Let's begin with a 66-residue minibinder that lays two helices against a haloacid dehalogenase-like hydrolase from Eubacteriales.

Here is the target: MDIIGYDFDNTVYRGDSSTHFTFWCLGHFPKTWLHLPAIVFWGTLFGLRICTKTRFKSHLFGYLRHVKDVDKAVADFWKGHRKNLKGWYLKKDHSRDVIISASPEFLLAPVFETLPVQKLMGTPMDKHTGVIHGENCWGPEKVRRLREYAPDFHMLEFYSDSRSDTPLAQVSDKAFLVKGDEILPW

And here is the starting design: DRRKRRILEAMREFLKILIEMIREYIKEFEKRAGDEEDEEVLRFFKELLKYAEKILKEIEEALEKI

Predicted starting complex, target first:
Amino acid sequence: MDIIGYDFDNTVYRGDSSTHFTFWCLGHFPKTWLHLPAIVFWGTLFGLRICTKTRFKSHLFGYLRHVKDVDKAVADFWKGHRKNLKGWYLKKDHSRDVIISASPEFLLAPVFETLPVQKLMGTPMDKHTGVIHGENCWGPEKVRRLREYAPDFHMLEFYSDSRSDTPLAQVSDKAFLVKGDEILPW
Amino acid sequence: DRRKRRILEAMREFLKILIEMIREYIKEFEKRAGDEEDEEVLRFFKELLKYAEKILKEIEEALEKI
């Protein structure tokens, strides 16, 4: 199966969508501020290597418990943030696209309802609790998820802003480093 | 009113504590050269600090007006 792979954040979207969403929620749902001490606590445990990044991230997004209607919040968020989708990506044919991102899949899903791609693979996070069911979709985990979906995939091209995606780049015919609106050799 | 003032004062004190917690995190982990994941988390807390300081300033200004 021939595919073209893309990271999402800072690759096809300007900025970090999950960080944008977190601050959007802090601005729209005051009760989410009650979760911030827990975020600092778990961030400290991660920094001390007592917990994994995946566990920290699950607790970071625990603020979702204070968001009454997550689907509406995500929809409203995208009304103001779809402008951050990069024009170079929007112009392409998306029929072979596989999006593979560390961002929560529930967050990205509405974007790709209007940009039909072959597959969206985000971090499998419970939208009501922030709990990750599995692993943060990052680095080598992206290759594992892709082989699970398509064991015989053939990555024609791969686009990412970060060298953390080297595992996917190494299995691709061509890989490109995205810096802003510039597409450079890996 | 008195209820509004009490609420704003409670938010101010909560934010002051939160800001100090975030500052201590940054102080402890900024000098620990780490991988890209460490830098990502540090960047998140630096952005959170800026946002919390902005909101604290807004609360203090609102308290001065009432």

Every structure and effect we discuss comes from computational prediction, and none is measured.

The site is mostly helical and hydrophobic. Along the binder's first helix, Phe14, Leu15, Leu18 and Met21 cover the target's Trp33, Leu36, Pro37 and Val40, while binder Tyr25 and Phe29 lie over the target stretch from Gly43 to Leu48.

The binder's second helix sets Val41, Phe44, Phe45, Leu48 and Tyr51 against a surface that includes target Phe23, Phe56 and Leu60. Its acidic end forms salt bridges, Glu37 and Glu40 with target Lys53, and Asp38 with target Arg49. We compare each variant with the parent sequence, meaning the best design so far.

## Variant 1: Y25R + F29Y

Y25R + F29Y is expected to reduce affinity greatly, so the parent sequence stays. The binder's original rings rest on target Gly43, Thr44, Gly47 and Leu48, but the variant cannot be placed reliably. A charge and a new hydroxyl may suit this largely nonpolar patch poorly, though we cannot separate their effects.

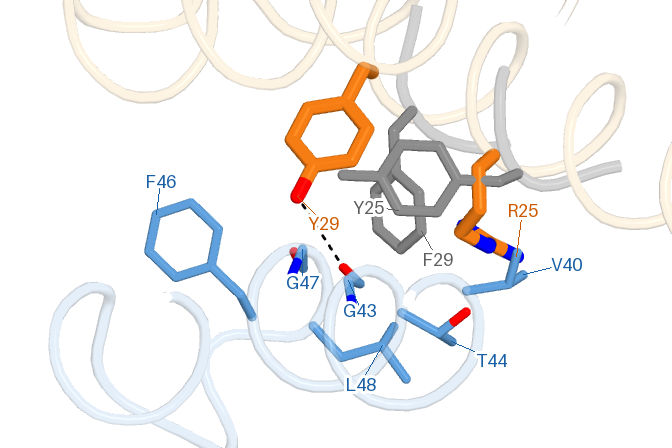
Y25R and F29Y, with old side chains in gray and new ones in orange, beside target Val40, Gly43, Thr44, Phe46, Gly47 and Leu48 in blue. The close-ups each come from a single predicted structure, whose polar contacts are dashed; the discussion ignores those that don't recur across predictions.

## Variant 2: L18Q + M21Q + I22V

With L18Q + M21Q + I22V, we expect reduced affinity and keep nothing. Binder Gln18 still meets target Leu36 and Pro37 but leaves Trp33. Binder Met21 lies against target Pro37 and Val40, whereas Gln21 only grazes Val40, as does either residue at position 22. Thinning several neighboring hydrophobic side chains at once is a plausible cause.

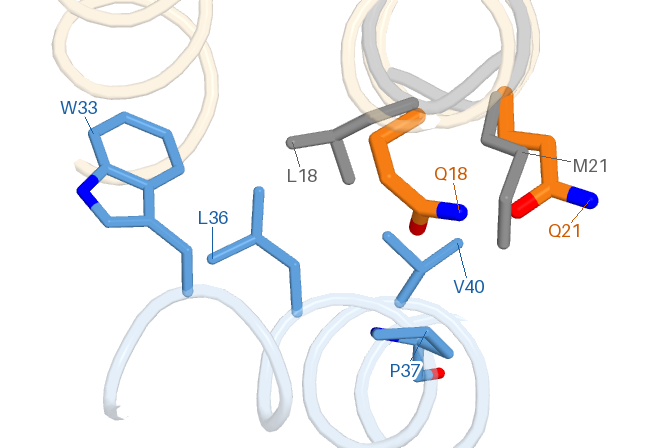
L18Q and M21Q beside target Trp33, Leu36, Pro37 and Val40.

## Variant 3: D1S + Y25L + F29L

Expected affinity is about unchanged by D1S + Y25L + F29L, and the parent sequence stands. Binder position 1 has no lasting target contact either way. Leu25 preserves the tyrosine's contacts with target Gly43 and Thr44 and adds Val40, while binder Leu29 merely brushes target Gly47. A gain at 25 could be offsetting a loss at 29.

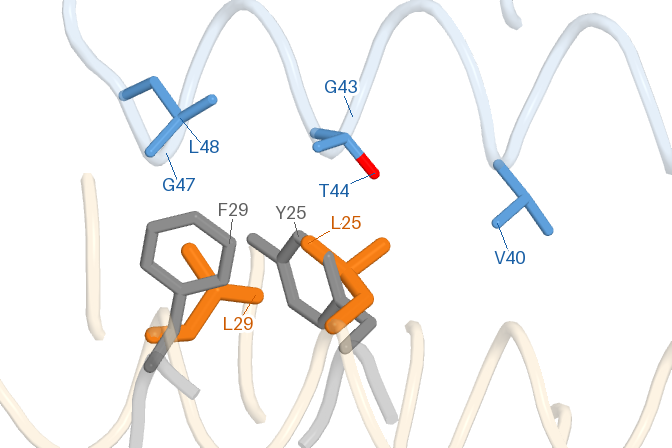
Y25L and F29L with target Val40, Gly43, Thr44, Gly47 and Leu48.

## Variant 4: R32I + Y51H

The pair R32I + Y51H is expected to reduce affinity sharply and is dropped. Binder position 32, in a loop, only skims the target before and after. Binder Tyr51 spans target Phe23, Leu26 and Trp33, but histidine reaches Phe23 alone. The smaller, more polar ring is the likelier culprit, although it isn't tested by itself.

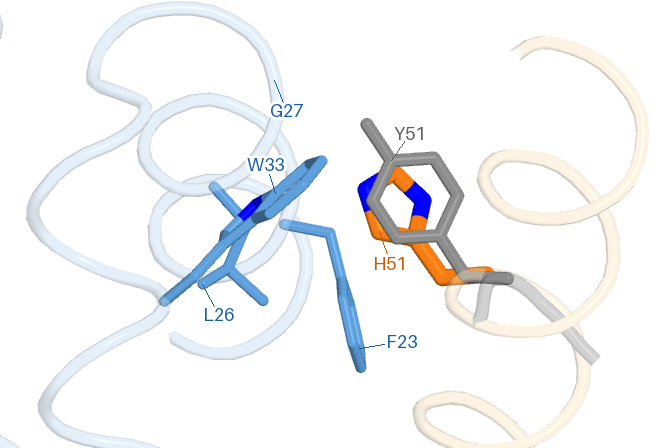
Y51H near target Phe23, Leu26, Gly27 and Trp33.

## Variant 5: F29I + E47A

For F29I + E47A, a large reduction in affinity is expected, so neither replacement is retained. With no dependable pose, we have only the old contacts. A branched isoleucine may not cover target Thr44, Gly47 and Leu48 as a flat ring does, and alanine may fall short of target Phe23, which binder Glu47 touches.

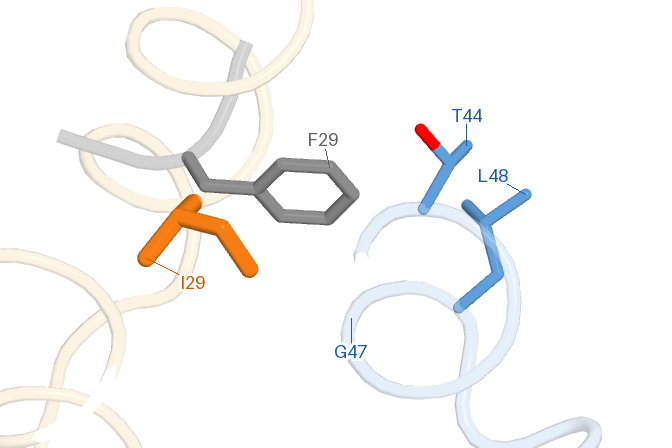
F29I beside target Thr44, Gly47 and Leu48.

## Variant 6: F29W + E37Q

Together, F29W + E37Q are expected to reduce affinity severely, and we set them aside. The variant's placement is uncertain. Tryptophan might be too bulky beside target Thr44 and Gly47, while neutral glutamine cannot reproduce binder Glu37's salt bridge with target Lys53. Either or both could matter.

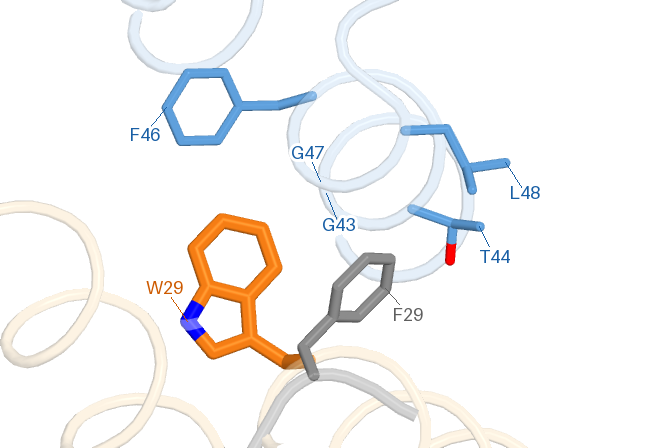
F29W with target Gly43, Thr44, Phe46, Gly47 and Leu48.

## Variant 7: L18F + L48E

Now take L18F + L48E, which is expected to reduce affinity greatly and goes no further. No trustworthy complex emerges. In the parent sequence, binder Leu48 sits against target Phe23 and Leu36, where burying a carboxylate would probably be costly. Phenylalanine at binder position 18 could also crowd target Trp33, Leu36 and Pro37.

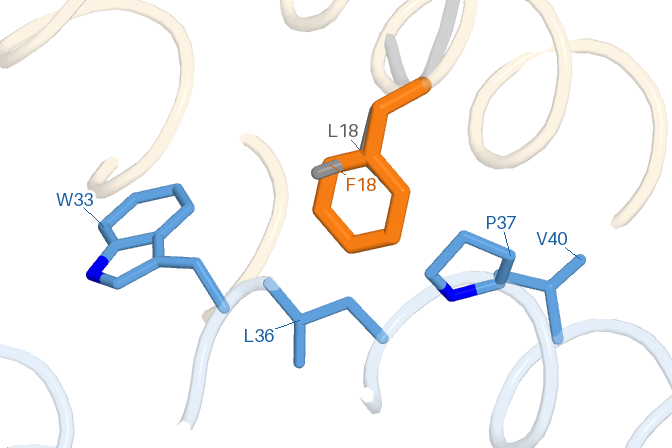
L18F, with the variant overlaid on the parent's pose, near target Trp33, Leu36, Pro37 and Val40.

## Variant 8: F29Y + Y51H

Combining F29Y + Y51H is expected to reduce affinity steeply, leaving the parent sequence in place. We have no reliable new contacts to inspect. Both replacements add polarity over hydrophobic surface, near target Leu48 and Phe23 respectively. Each has appeared in an earlier large loss, which casts suspicion on both without isolating either.

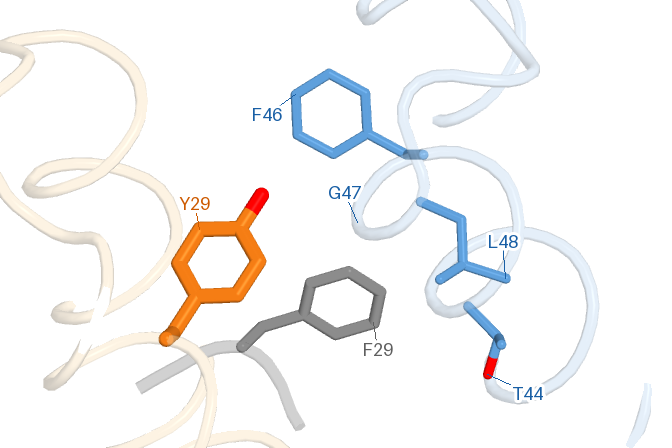
F29Y beside target Thr44, Phe46, Gly47 and Leu48.

## Variant 9: L18Q + Y25L + E47Q

L18Q + Y25L + E47Q is expected to enhance affinity, and all three replacements enter the parent sequence. Binder Leu25 adds target Val40 to its contacts with Gly43 and Thr44. Binder Gln18 gives up target Trp33 but holds Leu36 and Pro37, and binder Gln47 stays on target Phe23.

The neighbors adjust too. Binder Ile22 settles onto target Val40, binder Phe29 trades target Thr44 and Leu48 for Phe46, and binder Arg32 hydrogen-bonds to the backbone of target Gly47. Perhaps leucine fits this flat stretch better, provided Phe29 remains, but the gain belongs to the combination. Notice that L18Q also appears in a losing variant, so a group's outcome says little about any one member.

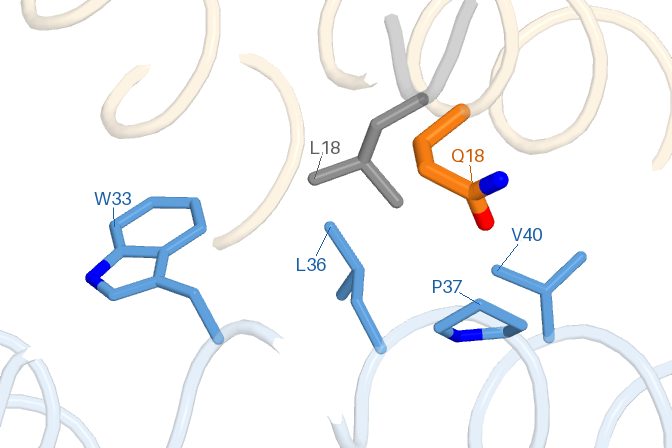
L18Q with target Trp33, Leu36, Pro37 and Val40.

## Variant 10: I7M + F14Y

We expect I7M + F14Y to leave affinity much the same, and the pair is not adopted. Binder position 7 makes no steady contact in either form. Binder Tyr14 stays on target Pro37 and exchanges packing against Trp33 for a hydrogen bond to its backbone, apparently an even trade.

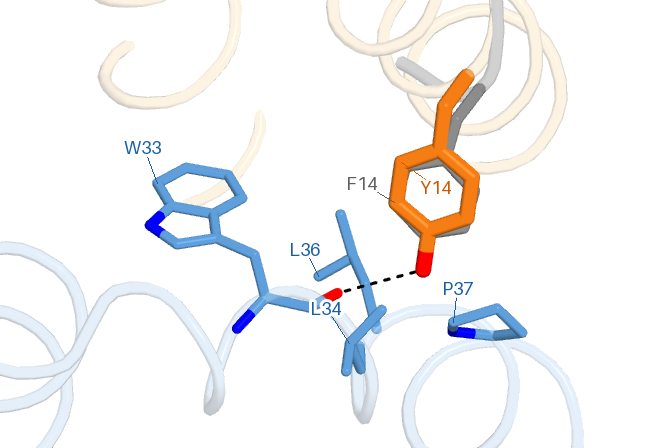
F14Y near target Trp33, Leu34, Leu36 and Pro37.

## Variant 11: I22V + D38S

After I22V + D38S, expected affinity holds roughly level, so the parent sequence is retained. The shorter binder Val22 hardly reaches target Val40, and binder Ser38 loses the salt bridge to target Arg49. However, binder Asp35 now pairs with that arginine, which may compensate.

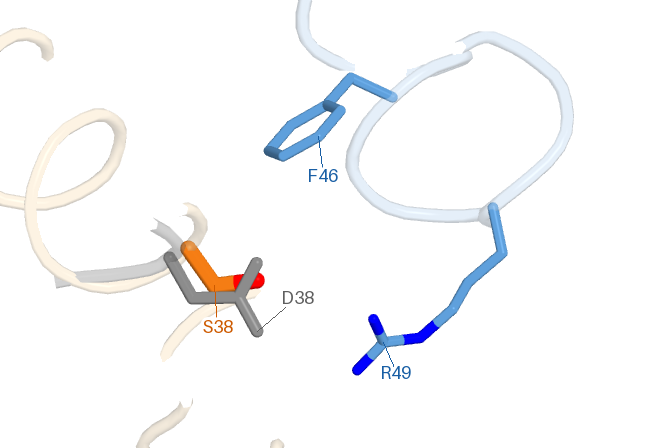
D38S beside target Phe46 and Arg49.

## Variant 12: M21Q + K57Q

M21Q + K57Q is expected to have little effect on affinity and is not carried forward. Binder position 57 has no stable target contact, and Gln21 loosens the methionine's contact with target Val40. In this parent sequence Met21 has already left target Pro37, so it may have little to lose.

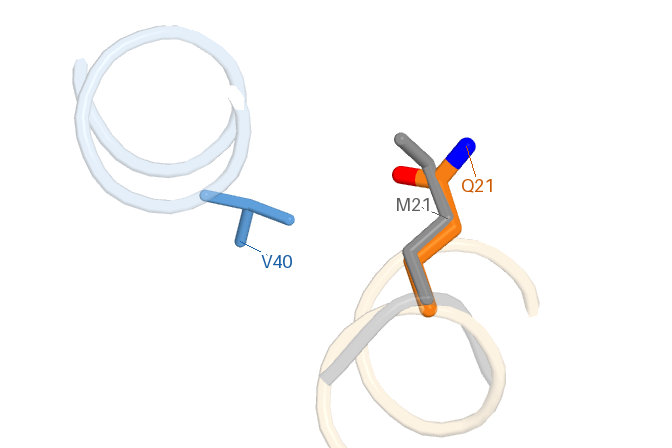
M21Q next to target Val40.

## Variant 13: R32L + E40D

From R32L + E40D we expect essentially unchanged affinity, and the parent sequence stays. Binder Leu32 forfeits the hydrogen bond to target Gly47 but removes a positive charge near target Arg49. Binder Asp40 keeps the salt bridge to target Lys53 without the close approach to target Asp16. Less repulsion may balance the lost bond.

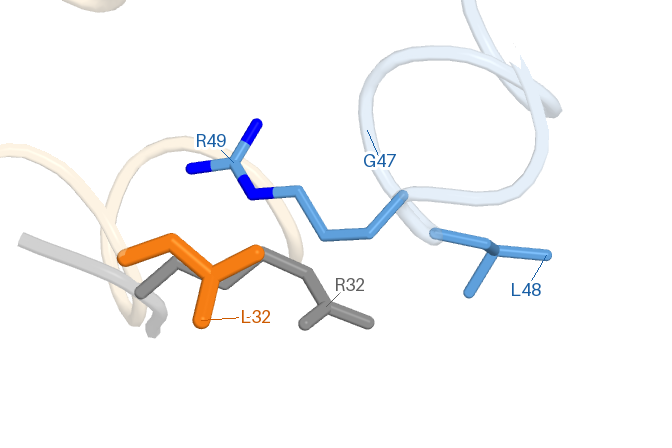
R32L with target Gly47, Leu48 and Arg49.

## Variant 14: M11Q + A52L

The replacements M11Q + A52L are expected to enhance affinity, and both join the parent sequence. Binder Gln11 rests on target Trp33, whereas methionine has no steady contact. At binder position 52, alanine touches target Trp33, and the larger leucine reaches Leu36 instead.

Farther away, binder Glu36 and Glu40 engage target Trp138, the latter with a hydrogen bond. Meanwhile Glu36 loses its bond to target Ser162, and binder Phe44 leaves target Thr22 and Phe23. Fuller coverage around Trp33 and Leu36 may explain the gain, though neither replacement can take sole credit.

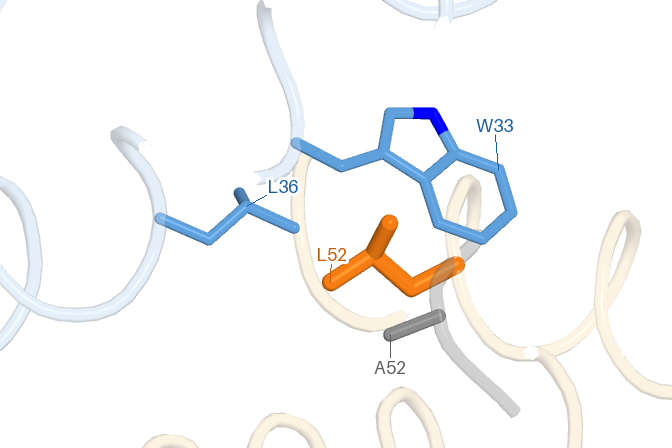
A52L beside target Trp33 and Leu36.

## Variant 15: L25N + L48R + Y51M

L25N + L48R + Y51M is expected to reduce affinity drastically and is discarded. The variant has no convincing pose. Asparagine brings polarity to the contact with target Gly43 and Thr44, and arginine brings charge to target Phe23 and Leu36. Methionine lacks the hydroxyl through which binder Tyr51 now bonds to the backbone of target Phe23 and Gly27. Any of these could contribute.

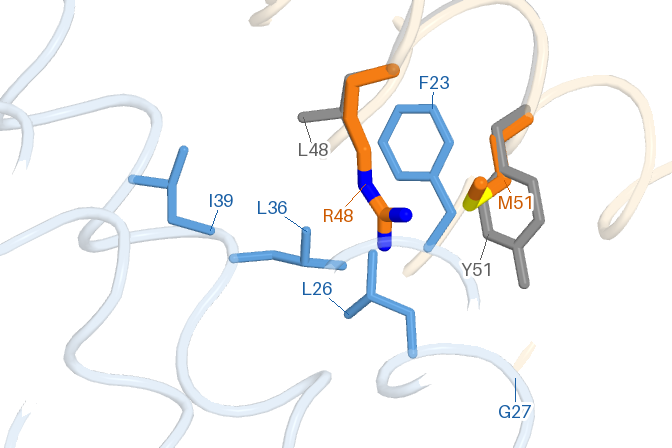
L48R and Y51M, with the variant overlaid on the parent's pose, near target Phe23, Leu26, Gly27, Leu36 and Ile39.

## What the predictions favor

The best design, from variant 14, carries M11Q + L18Q + Y25L + E47Q + A52L. Its interface is confidently modelled, and these replacements together are expected to enhance affinity over the start.

Here is its sequence: DRRKRRILEAQREFLKIQIEMIRELIKEFEKRAGDEEDEEVLRFFKQLLKYLEKILKEIEEALEKI

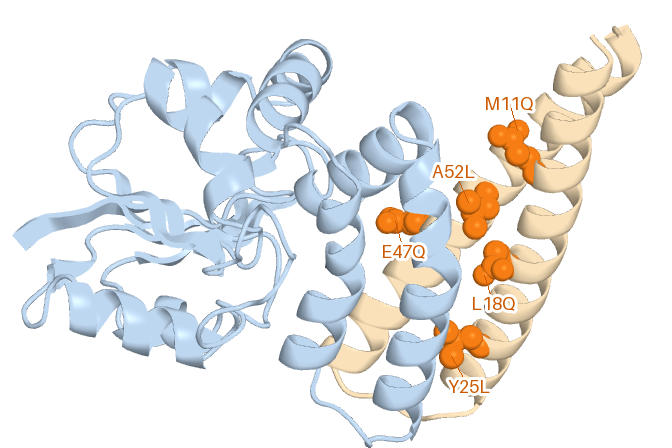
The whole final complex, with the target pale blue, the binder pale orange and side chains that differ from the start as orange spheres.

So what does this target want? The predictions favor broad hydrophobic coverage. On the binder's first helix, that means Leu25 and Phe29 over target Gly43 and Gly47, with an aromatic ring at binder position 14 by target Pro37. On the second, it means Leu48 and Leu52 against target Leu36, and binder Tyr51 both packing and hydrogen-bonding at target Phe23. Binder Val41, Phe44 and Phe45 complete this face, though they are never varied.

Glutamine is accommodated at binder positions 11, 18 and 47. Acidic side chains suit the region around target Arg49, Lys53 and Trp138, with some freedom at binder positions 38 and 40.

The cautions all come from combined replacements. The predictions disfavor charge at binder position 48, arginine or asparagine at 25, and giving up tyrosine at 51. They also disfavor tyrosine, isoleucine or tryptophan at 29, where only leucine appears as a substitute without a large expected loss.